The binder covers a surface formed by the target's N-terminal loop, its neighboring strands and a C-terminal helix bearing both hydrophobic and acidic side chains. The target is a HypC/HybG/HupF family hydrogenase formation chaperone from Desulfurococcales, and the binder is a 71-residue, three-helix minibinder.

Target sequence: MCLGYPAEIVEVYKSGTGLKLAKVRMGGLLKEVILGVEDAKVGDYVIVHAGVAISKIEEDELKDILELYEEIERELASK

Starting binder sequence: SEEEKKMRLIIKGIMVFKSLIVKYGEKDPEKARRVIDSFDRQVREAEKKGRLSYEEVKRIIRKGVKDFLNN

Predicted structure:
Amino acid sequence: MCLGYPAEIVEVYKSGTGLKLAKVRMGGLLKEVILGVEDAKVGDYVIVHAGVAISKIEEDELKDILELYEEIERELASK
Amino acid sequence: SEEEKKMRLIIKGIMVFKSLIVKYGEKDPEKARRVIDSFDRQVREAEKKGRLSYEEVKRIIRKGVKDFLNN
Repeated sequence: MCLGYPAEIVEVYKSGTGLKLAKVRMGGLLKEVILGVEDAKVGDYVIVHAGVAISKIEEDELKDILELYEEIERELASK
Repeated sequence: SEEEKKMRLIIKGIMVFKSLIVKYGEKDPEKARRVIDSFDRQVREAEKKGRLSYEEVKRIIRKGVKDFLNN
């Protein structure tokens, strides 16, 4: 099952072992994830699965993906 | 390319839908599974008929959300 939540990168840093990490805003909460993508920077959006940013949301898809997320969330949260 | 953008949107849209169904279905995982299985069948049918697009995926997603809320 292929799952993923959109999240905004708010901080990028490396662990003591050199692992690339990010603090992301996901669903209004701050969480730490492993960056599984090379070119992600602060302000970028990513898809997060199981504590790992596995894909970057590109600029030409961002509006569409965020709109879809908000639509589904609004519908599911309203009941 | 336009074809690459289409596939990226489809993949990410599906991931978002399934994640939210799992989140809101955590207390009824059988319902969540049924909704996702029905969604997968519809996507496979659209793909077989050469009609898979982001707009078609969104239509199938909206139906899946309705199915989840009405069961």

All structures and outcomes here are computed predictions, and no binding was measured. Mutations are always in the binder, and each mutant is compared with the parent sequence, the best design up to that point.

## Positions 19 and 23

Does mutating Ser19 to Arg and Lys23 to Met leave less affinity than the parent sequence has?

Yes, it is predicted to retain less. On helix 1, Ser19 hydrogen-bonds to target Gly4 and Tyr5, while Lys23 forms a salt bridge with target Glu73. These links vanish, as does binder Tyr24's hydrogen bond to Glu73. The lost polar pairing probably matters, though neither mutation can be blamed alone.

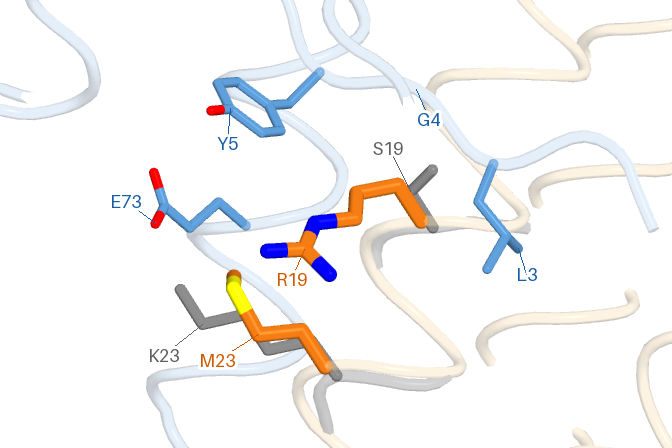
Ser19 to Arg and Lys23 to Met, with old side chains gray, new ones orange and target Leu3, Gly4, Tyr5 and Glu73 blue. These views use one predicted model apiece and draw its polar contacts as dashes; only those that persist from model to model count as bonds in the text.

## Position 20

In which direction does Leu20 to Gly shift affinity?

Neither; predicted affinity is about unchanged, and the parent sequence stays. Glycine gives up leucine's packing against target Tyr69, Ile72 and Glu73. Binder Ile21 now reaches target Leu76, but the contacts do not fully explain the tolerance.

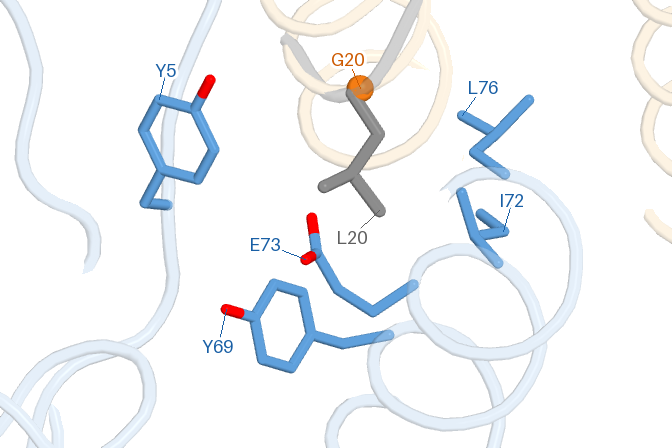
Leu20 to Gly, with target Tyr69, Ile72 and Glu73.

## Positions 23 and 69

Does Lys23 to Arg with Leu69 to Ala raise, lower or preserve binding?

It roughly preserves modelled binding and is not kept. Arginine, also positive, maintains the salt bridge to target Glu73. On helix 3, alanine sheds most of leucine's contact with target Glu75, Leu76 and Lys79, suggesting that this packing is dispensable.

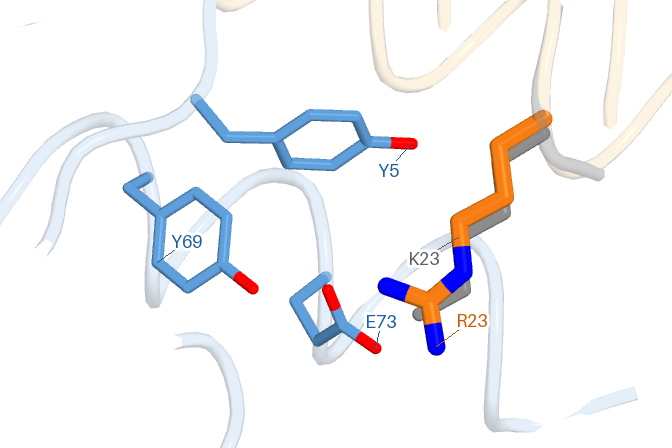
Lys23 to Arg, with target Tyr5, Tyr69 and Glu73.

## Position 16

Does the Val16 to Ile mutant retain less affinity than the parent sequence?

No, it is predicted to hold more, and it becomes the parent sequence. Isoleucine keeps this helix 1 position against target Tyr69 and also reaches target Pro6. Its extra carbon plausibly fills hydrophobic space between the target's strand and helix, outweighing some packing lost elsewhere.

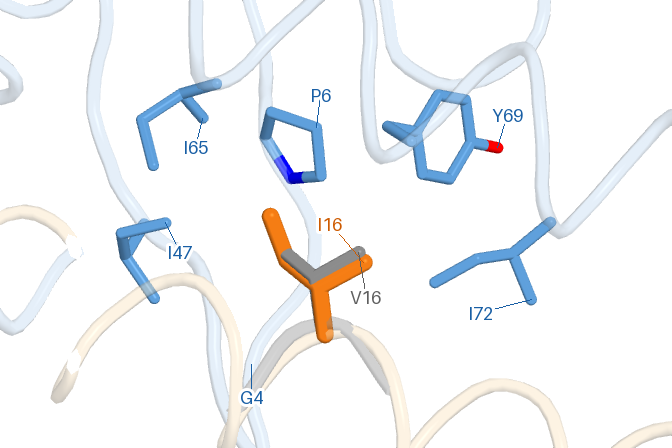
Val16 to Ile, with target Pro6, Ile47 and Tyr69.

## Positions 8 and 9

Which way does affinity move with Arg8 to His and Leu9 to Ala?

Downward; predicted affinity drops sharply. Early in helix 1, Arg8 forms salt bridges with target Asp60 and Glu61, and Leu9 rests against target Glu61 and Ile65. The shorter replacements only graze Glu61, so lost charge pairing and lost packing may both contribute.

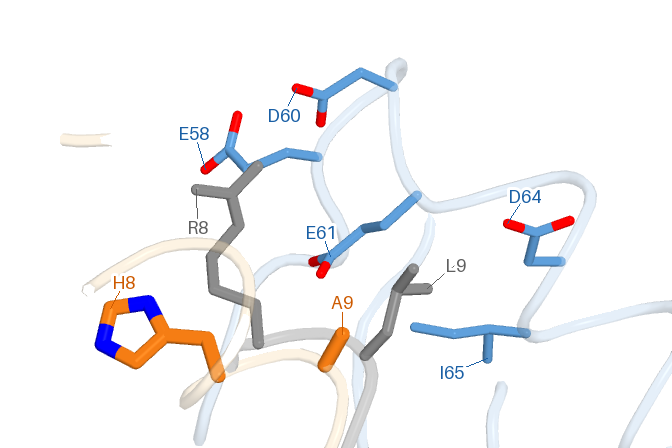
Arg8 to His and Leu9 to Ala, with target Asp60, Glu61 and Ile65.

## Position 31

Is binding raised, lowered or preserved by Lys31 to Arg?

Computed binding is about preserved, so the parent sequence stands. Lys31, on helix 2, lies near the like-charged target Lys79. Arginine keeps the charge and makes no lasting contact with the target.

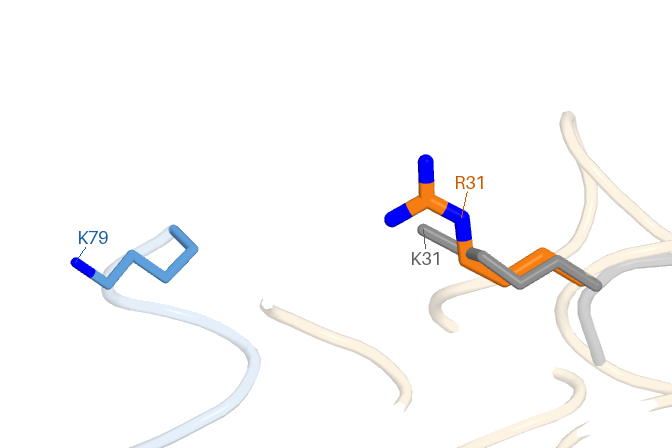
Lys31 to Arg, with target Lys79.

## Position 8

Does Arg8 to Tyr leave the binder with less affinity?

Yes, it is expected to retain far less. Tyrosine only brushes target Glu61, the salt bridges to target Asp60 and Glu61 disappear, and binder Lys5 lets go of Asp60. As with histidine, a ring seems a poor substitute for a long, positive side chain beside this acidic loop.

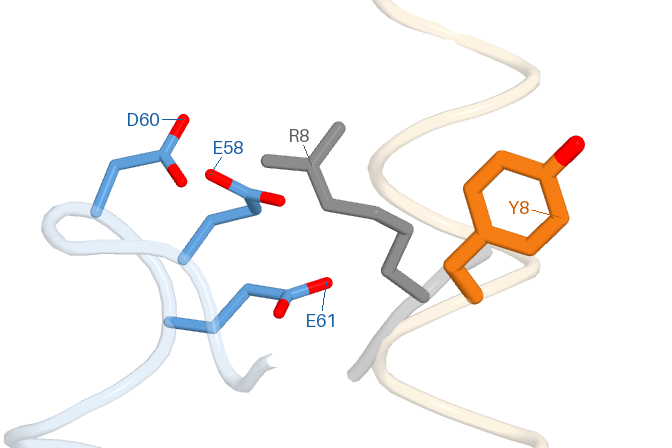
Arg8 to Tyr, with target Glu58, Asp60 and Glu61.

## Position 18

In which direction does Lys18 to Tyr shift affinity?

Downward; modelled affinity drops. On helix 1, tyrosine keeps lysine's contact with target Met1 and adds target Leu3, while binder Leu20 loses touch with target Tyr5. These changes offer no clear explanation.

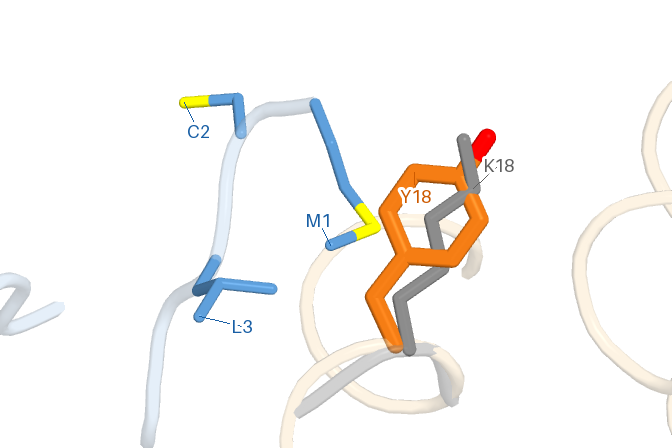
Lys18 to Tyr, with target Met1, Cys2 and Leu3.

## Positions 9 and 23

Does Leu9 to Asn with Lys23 to Phe raise, lower or preserve binding?

It lowers predicted binding. Asparagine still meets target Glu61 but no longer reaches target Ile65, and uncharged phenylalanine cannot form the salt bridge to target Glu73. Either loss could be responsible.

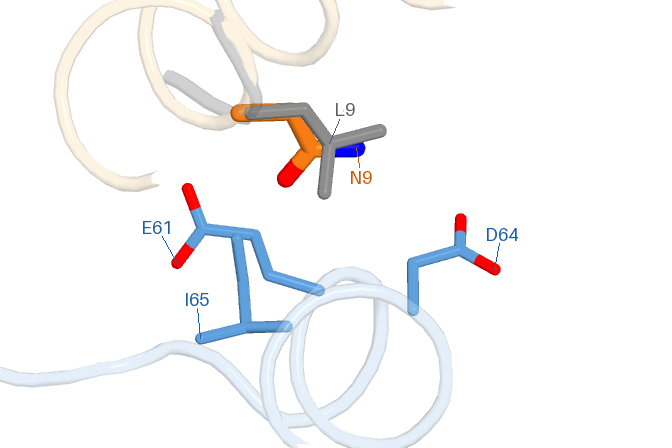
Leu9 to Asn, with target Glu61, Asp64 and Ile65.

## Position 20 again

Does the Leu20 to Tyr mutant hold less affinity than the parent sequence?

Yes, it is predicted to hold much less. Tyrosine adds contact with target Leu76 and a hydrogen bond to target Glu73, but binder Lys23 and Tyr24 lose their polar links to that glutamate. Since glycine is tolerated here, the likely trouble is a bulky ring disturbing its neighbors.

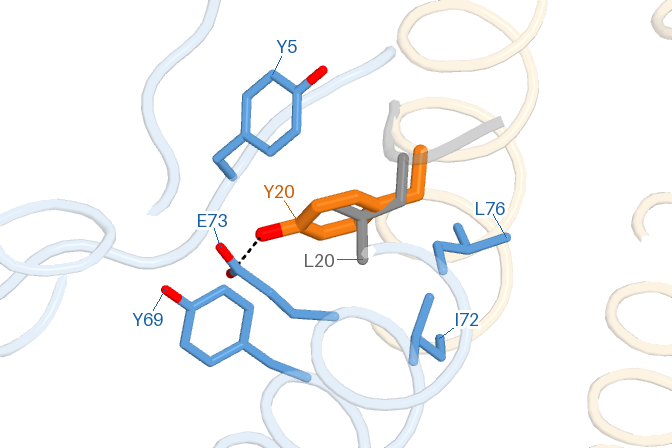
Leu20 to Tyr, with target Tyr69, Ile72, Glu73 and Leu76.

## Positions 54 and 65

Which way do Tyr54 to Trp and Val65 to Ile together move affinity?

Upward; computed affinity rises, and both helix 3 mutations join the parent sequence. Tryptophan gives up a hydrogen bond to the backbone of target Asp64 but still lies against Asp64 and Leu68. The new isoleucine trades target Leu76 for Ile72, and binder Ile16, Phe17 and Ile61 gain contacts along the same target helix. Better hydrophobic packing may explain the pair's gain, even though binder Lys5 and Arg8 lose their bonds to target Asp60.

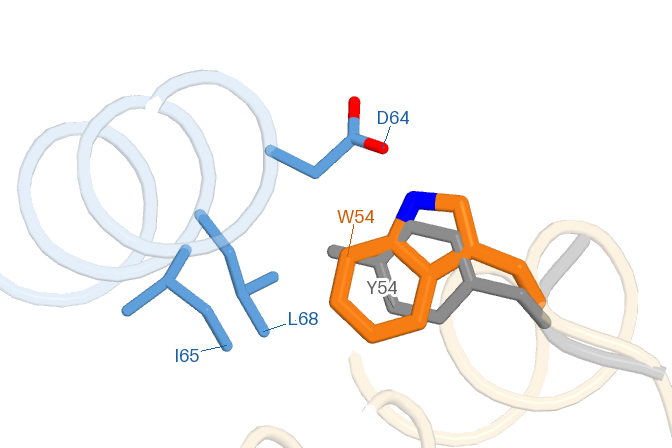
Tyr54 to Trp, with target Asp64, Ile65 and Leu68.

## Positions 5 and 9

Does combining Lys5 to Glu with Leu9 to Tyr leave less affinity?

Yes, less is expected. Lys5 only skims target Asp60 and Glu61, and glutamate, which makes no stable contact, may be repelled by them. Tyr9 hydrogen-bonds to the Asp60 backbone but loses target Ile65. Either mutation could be costly, despite binder Arg8 regaining its salt bridges.

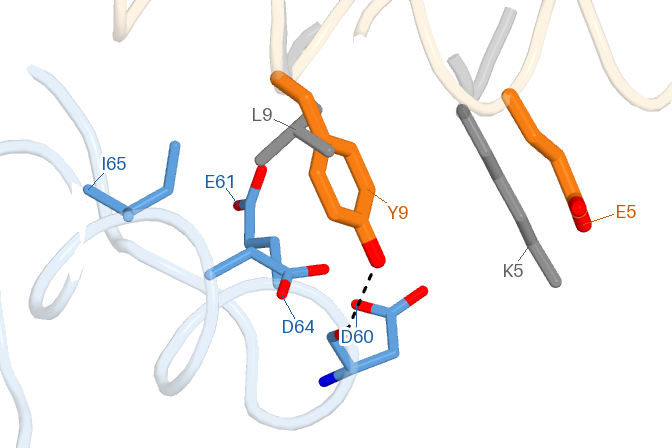
Leu9 to Tyr and Lys5 to Glu, with target Asp60, Glu61, Asp64 and Ile65.

## Positions 9 and 47

Is binding raised, lowered or preserved by Leu9 to Lys with Glu47 to Lys?

Predicted binding is raised, and both mutations are carried forward. Like leucine, Lys9 lies against target Glu61 and Ile65, and its charged tip adds a salt bridge to target Asp64. Position 47, on helix 2, makes no lasting contact before or after. The new bridge is a plausible cause, but the charge reversal could also help against an acidic target.

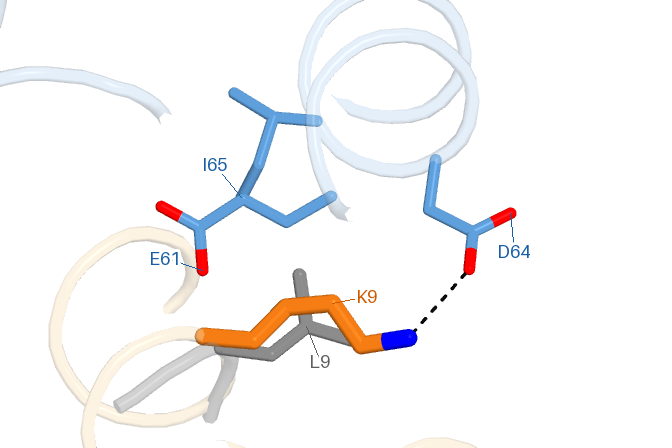
Leu9 to Lys, with target Glu61, Asp64 and Ile65.

## Positions 23 and 69 again

In which direction do Lys23 to Gln and Leu69 to Gly shift affinity?

Neither; modelled affinity stays about level, and the pair is not kept. Glutamine exchanges the salt bridge to target Glu73 for a hydrogen bond to target Tyr5, which may compensate. Glycine largely withdraws from target Lys79, again suggesting that position 69 contributes little.

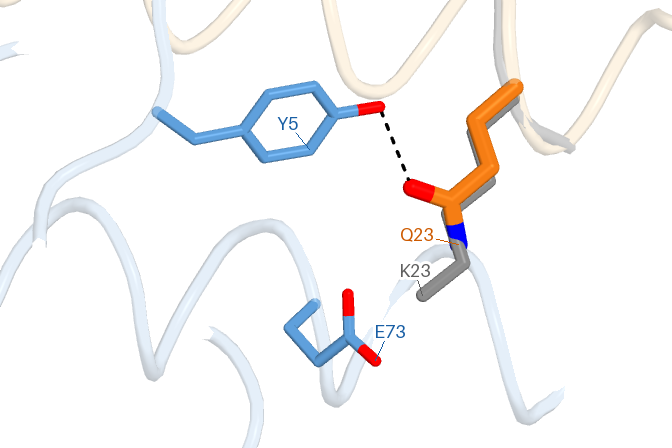
Lys23 to Gln, with target Tyr5 and Glu73.

## Position 30

Does Glu30 to Ala raise, lower or preserve binding?

It essentially preserves computed binding, leaving the parent sequence in place. Neither side chain at this helix 2 position steadily touches the target, which probably explains the result.

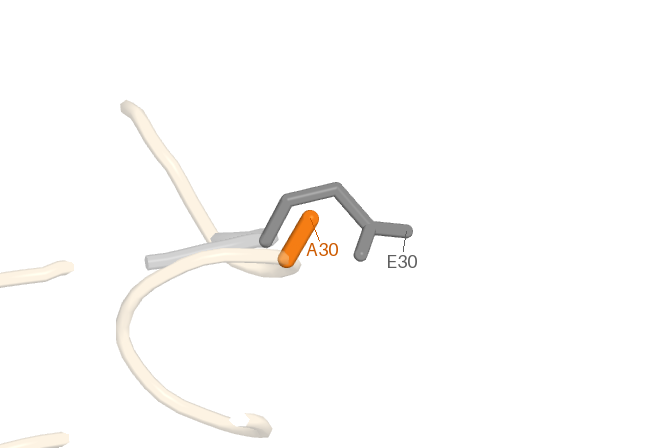
Glu30 to Ala, with no target residue near enough to draw.

## Positions 19 and 36

Does the mutant with Ser19 to Gln and Ile36 to Tyr retain less affinity?

Yes, far less is predicted. Glutamine lies against target Leu3, Gly4 and Tyr5 without serine's hydrogen bonds, and on helix 2 tyrosine loses isoleucine's contact with target Met1. As with arginine, a long side chain at position 19 may prevent close backbone approach, although neither is tested alone.

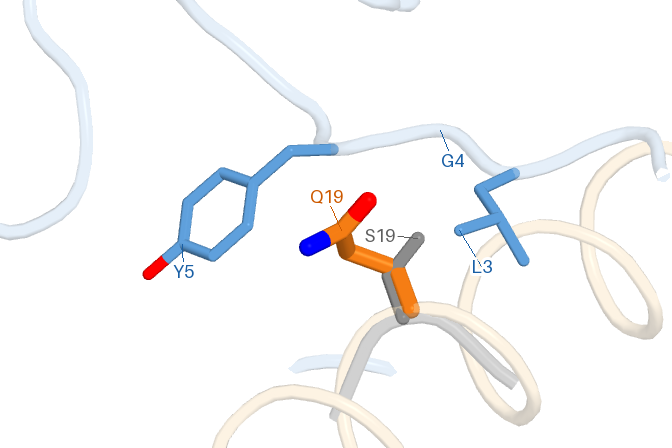
Ser19 to Gln, with target Leu3, Gly4 and Tyr5.

## The resulting design

The best design carries Leu9 to Lys, Val16 to Ile, Glu47 to Lys, Tyr54 to Trp and Val65 to Ile. It is predicted to bind far better than the start, with a confidently modelled interface.

Final binder sequence: SEEEKKMRKIIKGIMIFKSLIVKYGEKDPEKARRVIDSFDRQVREAKKKGRLSWEEVKRIIRKGIKDFLNN

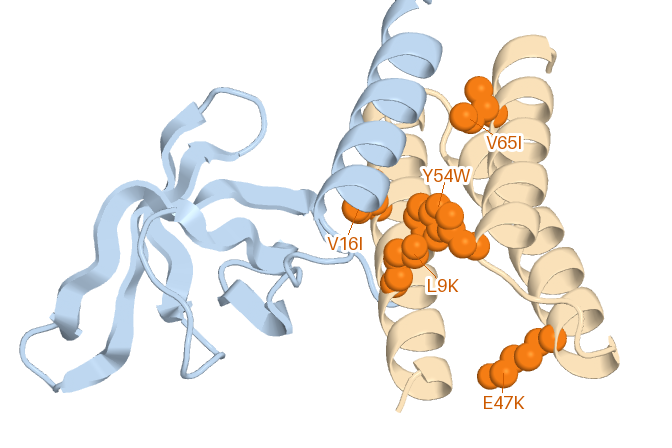
The final complex, with the target pale blue, the binder pale orange and side chains that differ from the start as orange spheres.

The predictions favor long, positive binder side chains facing the target's acidic Asp60, Glu61 and Asp64. Lys9 and Lys12 supply the final salt bridges there, and arginine outperforms tyrosine at position 8, although its contacts later fade. They also favor hydrophobic packing, with binder Ile16 against target Pro6 and Tyr69, and binder Trp54 and Ile65, tested only together, alongside Ile61 on the target's helix. Small, polar Ser19 appears to suit the target's backbone at Gly4, while binder Lys23 and Tyr24 engage target Glu73, with arginine or glutamine apparently acceptable at 23.

Binder positions 30, 31 and 69 tolerate the mutations tried. The predictions argue against tyrosine at 8, 18 or 20. Less certainly, because the mutations come in pairs, they disfavor an acid at 5, long side chains at 19, nonpolar ones at 23, tyrosine at 36 and residues at 9 that lose touch with target Ile65.